Biochemist: Which surface does this 70-residue minibinder cover on its target, nickel-responsive regulator 1 from unclassified Candidatus Nanohaloarchaea?

The target sequence is: MSVVSVSLNDKLLEDIDDFMDEQGFSGRSEVMRTAVRALLRDRKEISGLEGTVDAVIIVTHEDEDSGEIDDIQHDYQETIRTQLHNHMDEHKCLEVFMLHGEAEKVKELYNKFQASSKVEQAKIIVP

The starting binder is: DSFIELAIRALLEALQLNPGGTEFSFSFKDPDGNRRTETVTAPDEDDEERERKILNTFLRVIRKVARRLS

Modelled complex:
Amino acid sequence: MSVVSVSLNDKLLEDIDDFMDEQGFSGRSEVMRTAVRALLRDRKEISGLEGTVDAVIIVTHEDEDSGEIDDIQHDYQETIRTQLHNHMDEHKCLEVFMLHGEAEKVKELYNKFQASSKVEQAKIIVP
Amino acid sequence: DSFIELAIRALLEALQLNPGGTEFSFSFKDPDGNRRTETVTAPDEDDEERERKILNTFLRVIRKVARRLS
Repeated sequence: MSVVSVSLNDKLLEDIDDFMDEQGFSGRSEVMRTAVRALLRDRKEISGLEGTVDAVIIVTHEDEDSGEIDDIQHDYQETIRTQLHNHMDEHKCLEVFMLHGEAEKVKELYNKFQASSKVEQAKIIVP
Repeated sequence: DSFIELAIRALLEALQLNPGGTEFSFSFKDPDGNRRTETVTAPDEDDEERERKILNTFLRVIRKVARRLS
């Protein structure tokens, strides 16, 4: 068994503790292991995409963080066929990116959204 | 067609995530390569009428995009 230390901001730690209490997890380590397994499963599911594909990525973010979303998507304009943009409430935005192109570009874009700390939620839908 | 089915699934997800949304923008590239945007704004309408307007506009955009995929 290996021990690894990670740095998490205070808000995320509070959310983890709240979730742990609500769902009956015995500790932070159990929550973290469960979350990591889910992330790896999701990425494994898209790893098999090859060739030219259709896909959708849905992103939510704070309105003030639109600059990072714009920066990420800028390099994928040829893959983005249609984009739906919506203000969820006064401070949050929802983006729906409808994609057509090389699977590598689709996976690359999804992974960049998933890795961004400014993205609240990133979801991918494939046929 | 798989693209049209995927597009409908995406819209349904978006509507579930933001049932009270009052403005939706749809961006697409026309045959000349220019990016175009259509916007639906329904701030004072009830939820059912707003969703209908969003759906109708979305389907109009998707039909244009789907023809270029076949």

Structural biologist: Mostly beta strands. The binder's first helix lies across target Asp54, Val56, Met98 and Ile125, while its first strand pairs with the target backbone at Gln83 and His85. All these structures and effects on binding are computed, and none has been tested experimentally.

Biochemist: What does Leu17→Arg do in the binder's first helix?

Structural biologist: It is predicted to be neutral, so the starting design remains the running best. Arginine keeps leucine's packing against target Leu94 and adds a hydrogen bond to Gln121, but the target's nearby positive Lys123 may offset that gain.

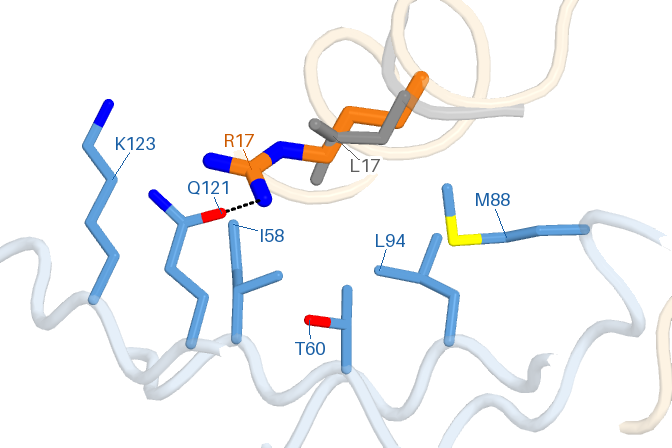
Binder Leu17→Arg, with the old side chain gray, the new one orange, and target residues including Leu94, Gln121 and Lys123 blue. Dashes in these pictures mark polar contacts in a single prediction; the discussion ignores those that don't recur across predictions.

Biochemist: And Phe24→His, in the binder's first strand?

Structural biologist: Predicted binding is about the same, and the edit is dropped. Phenylalanine rests against target Leu84 and Asn86, whereas histidine hydrogen-bonds to Asn86, perhaps compensating for the lost packing.

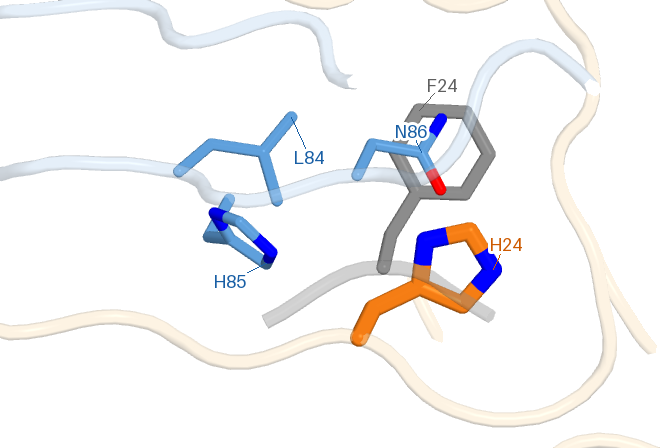
Binder Phe24→His beside target Leu84, His85 and Asn86.

Biochemist: What about Ser27→Thr, along that strand?

Structural biologist: This is also predicted to be neutral, so serine stays. Both residues bond to target Gln83 backbone to backbone, which an extra side-chain methyl need not disturb.

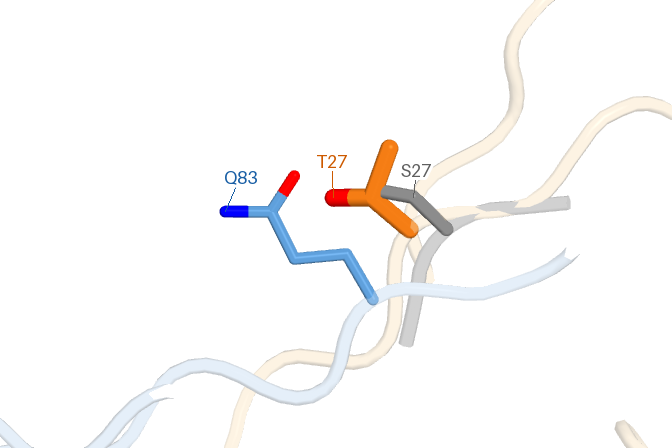
Binder Ser27→Thr beside target Gln83.

Biochemist: How does Phe24→Arg fare?

Structural biologist: It is predicted to impair binding and is discarded. The variant has no reliable placement, so its contacts are unknown. A flexible, charged chain may cover target Leu84 and Asn86 less well than a compact ring.

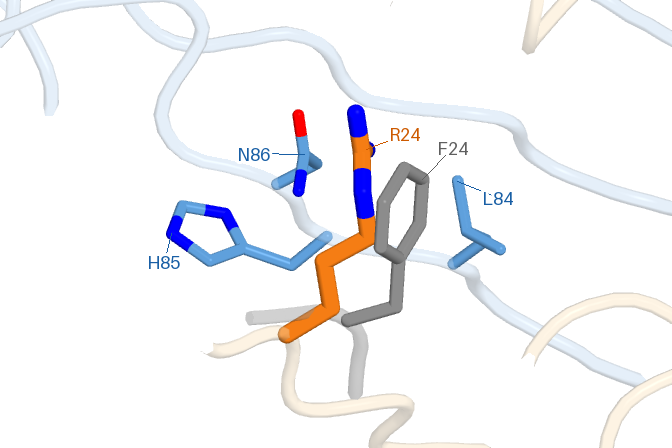
Binder Phe24→Arg, overlaid on the earlier design's pose, beside target Leu84, His85 and Asn86.

Biochemist: What happens with Phe26→Tyr?

Structural biologist: The edit is predicted to be deleterious, so phenylalanine stays. Its ring sits against target Leu84, while the tyrosine variant cannot be positioned with confidence. Possibly the added hydroxyl lacks room or a partner on this nonpolar patch.

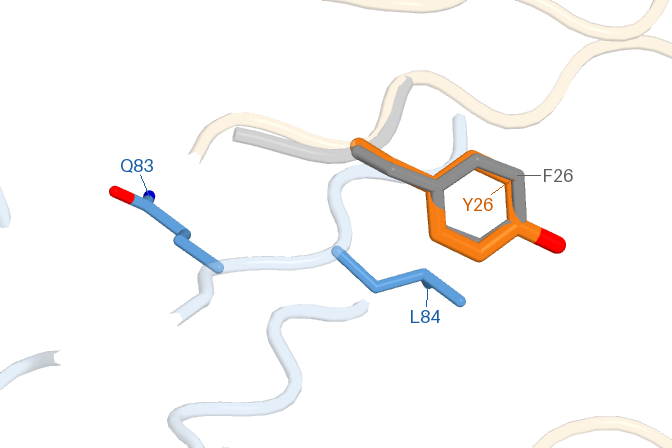
Binder Phe26→Tyr beside target Gln83 and Leu84.

Biochemist: And Phe3→Tyr, in the first helix?

Structural biologist: That is predicted to improve binding, and the variant becomes the running best. Either ring contacts target Asp54 and Met98, so the local contacts don't explain the gain. Elsewhere, binder Ile62 now meets target Thr82, which may reflect a small shift in fit.

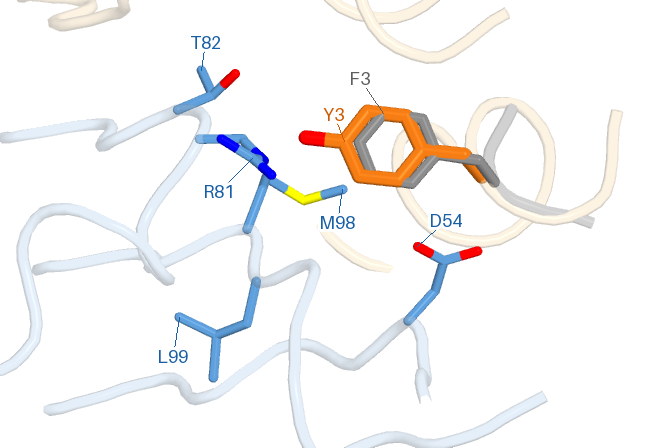
Binder Phe3→Tyr among target Asp54, Arg81, Thr82 and Met98.

Biochemist: On that background, what do Leu6→Ala and Glu45→Leu do together?

Structural biologist: They are predicted to impair binding, and neither is kept. Binder Leu6 nestles among target Asp54, Ala55, Val56, Ile125 and Pro127, while Glu45, in a binder loop, has no stable contact. The new arrangement is uncertain. Alanine could leave a hydrophobic gap, but the edits' effects cannot be separated.

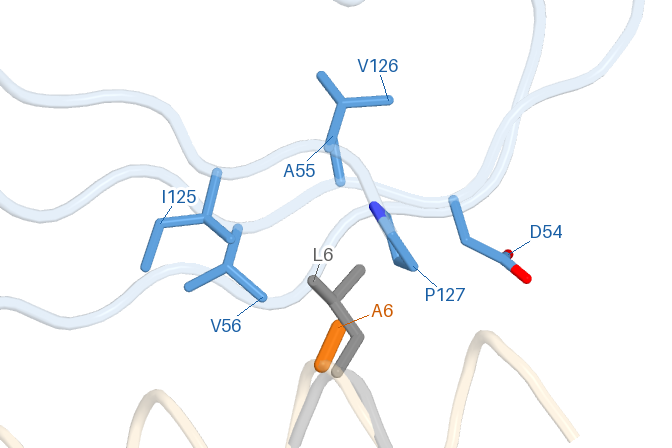
Binder Leu6→Ala among target Asp54, Val56, Ile125 and Pro127.

Biochemist: What about Ala14→Val, further along the first helix?

Structural biologist: The prediction is neutral, and alanine remains. It only grazes target Leu84, Leu94 and Val96. The larger valine packs against Leu94, though its weaker helix preference might cancel the benefit.

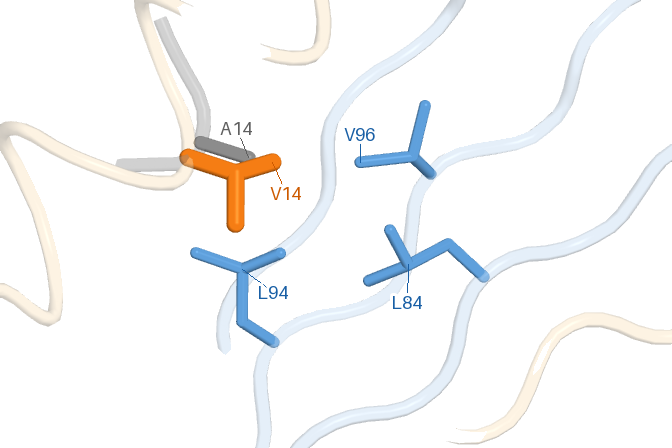
Binder Ala14→Val facing target Leu84, Leu94 and Val96.

Biochemist: How does Tyr3→Gly compare?

Structural biologist: It is predicted to be strongly deleterious, so tyrosine is retained. No dependable bound arrangement emerges. Glycine removes the ring that covers target Asp54 and Met98, and its flexibility may also loosen the start of the helix.

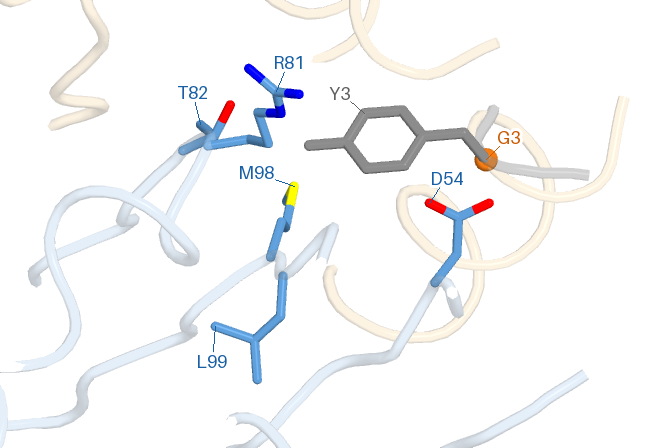
Binder Tyr3→Gly among target Asp54, Arg81, Thr82 and Met98.

Biochemist: And Arg68→Lys, in the binder's second helix?

Structural biologist: Binding is predicted to be essentially unchanged, and the running best stands. The positive charge is conserved, and neither side chain steadily engages the target.

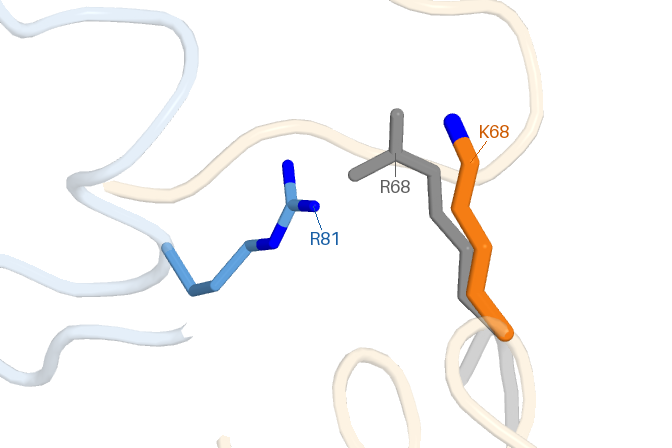
Binder Arg68→Lys with target Arg81.

Biochemist: What comes of combining Arg9→Tyr with Phe24→Ala?

Structural biologist: The pair is predicted to be deleterious and is dropped. Binder Arg9, in the first helix, only brushes target Ile125, Val126 and Pro127, while binder Phe24 covers Leu84 and Asn86. The variant's contacts are unresolved. Losing that ring could be costly, but so could the new tyrosine.

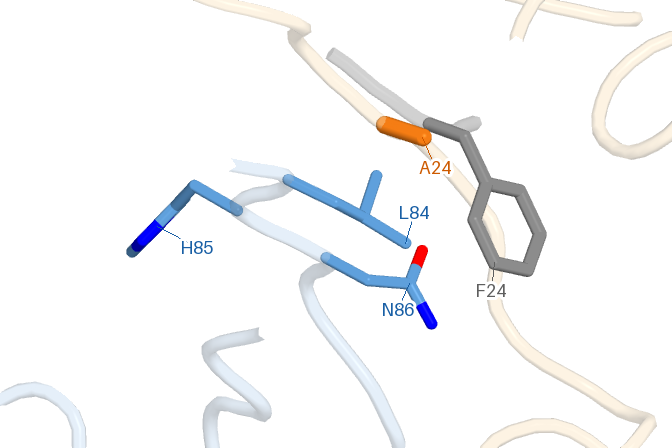
Binder Phe24→Ala beside target Leu84, His85 and Asn86.

Biochemist: And Glu13→Lys with Phe26→Tyr?

Structural biologist: Together they are predicted to impair binding severely, so neither carries forward. Binder Glu13 lies against target Ile58 and forms a salt bridge with Lys123. The variant cannot be placed reliably, but lysine would plausibly turn that attraction into repulsion, compounding a tyrosine edit already unfavorable alone.

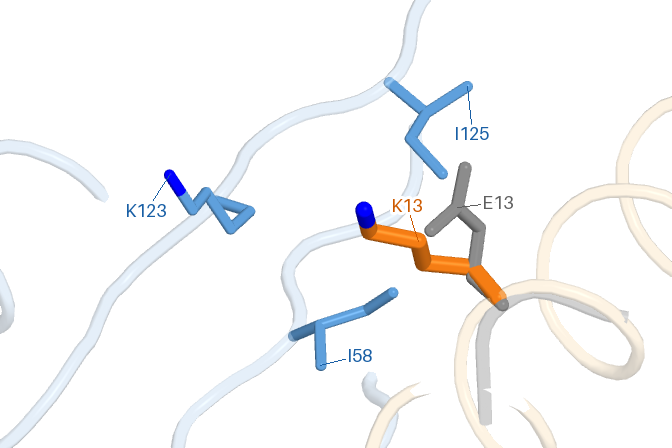
Binder Glu13→Lys near target Ile58, Lys123 and Ile125.

Biochemist: What about Ser27→Pro with Phe58→Leu?

Structural biologist: This variant is predicted to be highly deleterious and is set aside, with its bound geometry unclear. Proline lacks a backbone amide hydrogen, so it could disrupt the strand pairing serine makes with target Gln83. Binder Phe58, in the second helix, only skims target Met98 in the running best, although its replacement may contribute too.

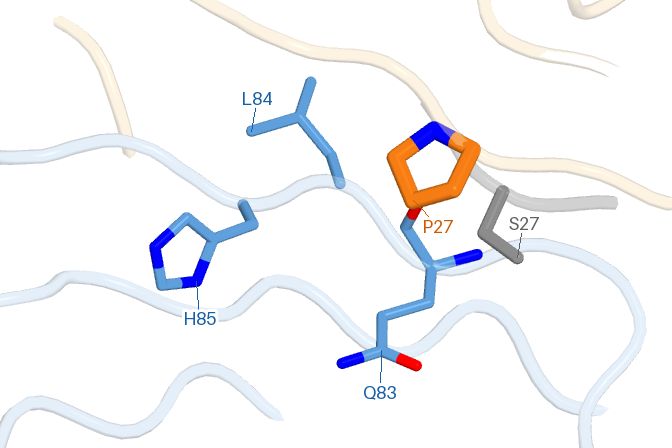
Binder Ser27→Pro beside target Gln83, Leu84 and His85.

Biochemist: How do Ser2→Thr and Ala7→Gly fare in the first helix?

Structural biologist: They are predicted to be strongly beneficial, and both enter the running best. Serine hardly reaches target Asp54, whereas threonine packs against both Asp54 and Pro127. Glycine gives up most of alanine's contact with target Met98.

Meanwhile, binder Tyr3 gains packing against target Arg81, a hydrogen bond from its own backbone to Asp54, and another to the backbone of Thr82. Binder Leu6 loses its contact with target Val56. The helix may be settling differently, but neither edit can be credited alone.

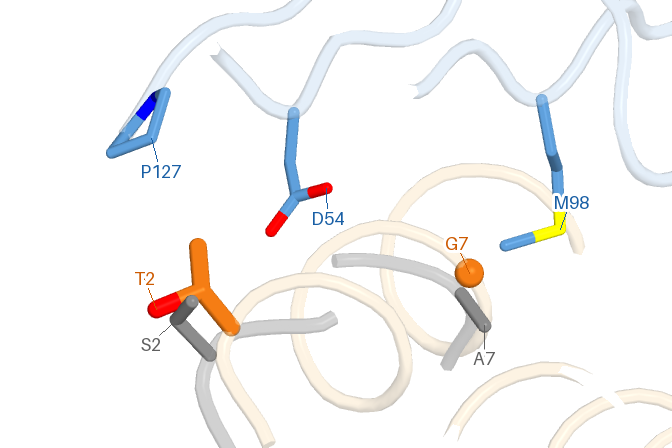
Binder Ser2→Thr and Ala7→Gly with target Asp54, Met98 and Pro127.

Biochemist: From there, what do Phe24→Leu and Ile62→Ser do?

Structural biologist: They are predicted to impair binding greatly, and both are discarded. Leucine preserves the contacts with target Leu84 and Asn86, but serine loses isoleucine's packing against Thr82 and Met98. Binder Tyr3 also loses target His100, while binder Phe28 picks up Thr82. Lost hydrophobic bulk in the second helix seems the likelier cause, though no variant isolates it.

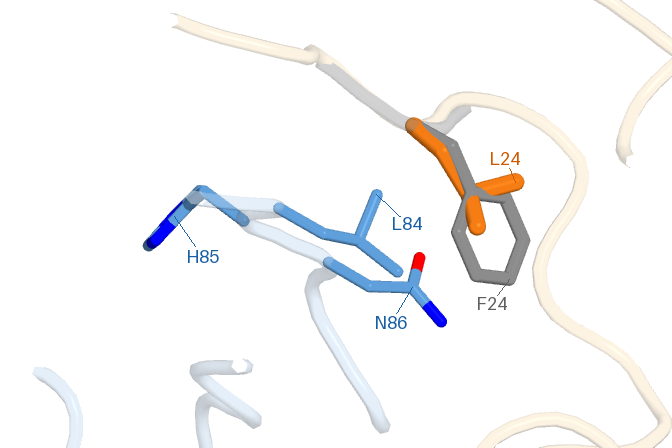
Binder Phe24→Leu beside target Leu84, His85 and Asn86.

Biochemist: And Phe26→Ile?

Structural biologist: It is predicted to be neutral and is not adopted. Isoleucine still meets target Leu84, suggesting that nonpolar character matters more here than an aromatic ring. Binder Ala14 and Leu17 gain packing against target Leu94, and binder Phe58 against Leu84, without a clear net benefit.

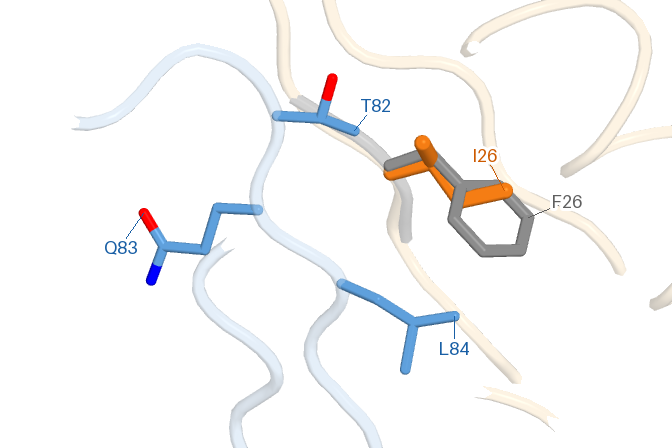
Binder Phe26→Ile beside target Thr82, Gln83 and Leu84.

Biochemist: Which design is best overall?

Structural biologist: The one carrying Ser2→Thr, Phe3→Tyr and Ala7→Gly. Its interface is confidently modeled, and it is predicted to bind far better than the starting design.

Its sequence is: DTYIELGIRALLEALQLNPGGTEFSFSFKDPDGNRRTETVTAPDEDDEERERKILNTFLRVIRKVARRLS

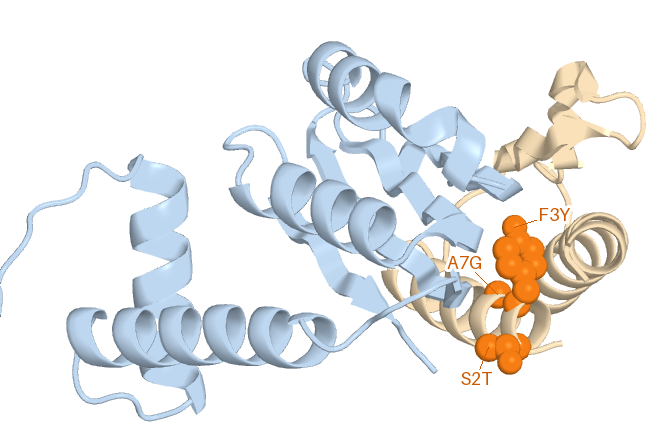
The whole final complex, with the target pale blue, the binder pale orange, and side chains that differ from the start as orange spheres.

Biochemist: So what does this target want from a binder?

Structural biologist: The predictions favor nonpolar cover for its strands, supported by polar contacts. In the binder's first helix, that means Tyr3 packing and hydrogen-bonding around target Asp54, Arg81 and Thr82, with Thr2 and Gly7 taken together. Combined edits also suggest keeping hydrophobic bulk at binder Leu6 and Ile62, and an acidic Glu13 opposite target Lys123.

Along the binder's pairing strand, they favor phenylalanine or histidine at 24, phenylalanine or isoleucine at 26, and serine or threonine at 27. They argue against glycine at 3, arginine at 24 and tyrosine at 26 and, less directly, against lysine at 13, proline at 27, or small side chains at 6, 24 and 62.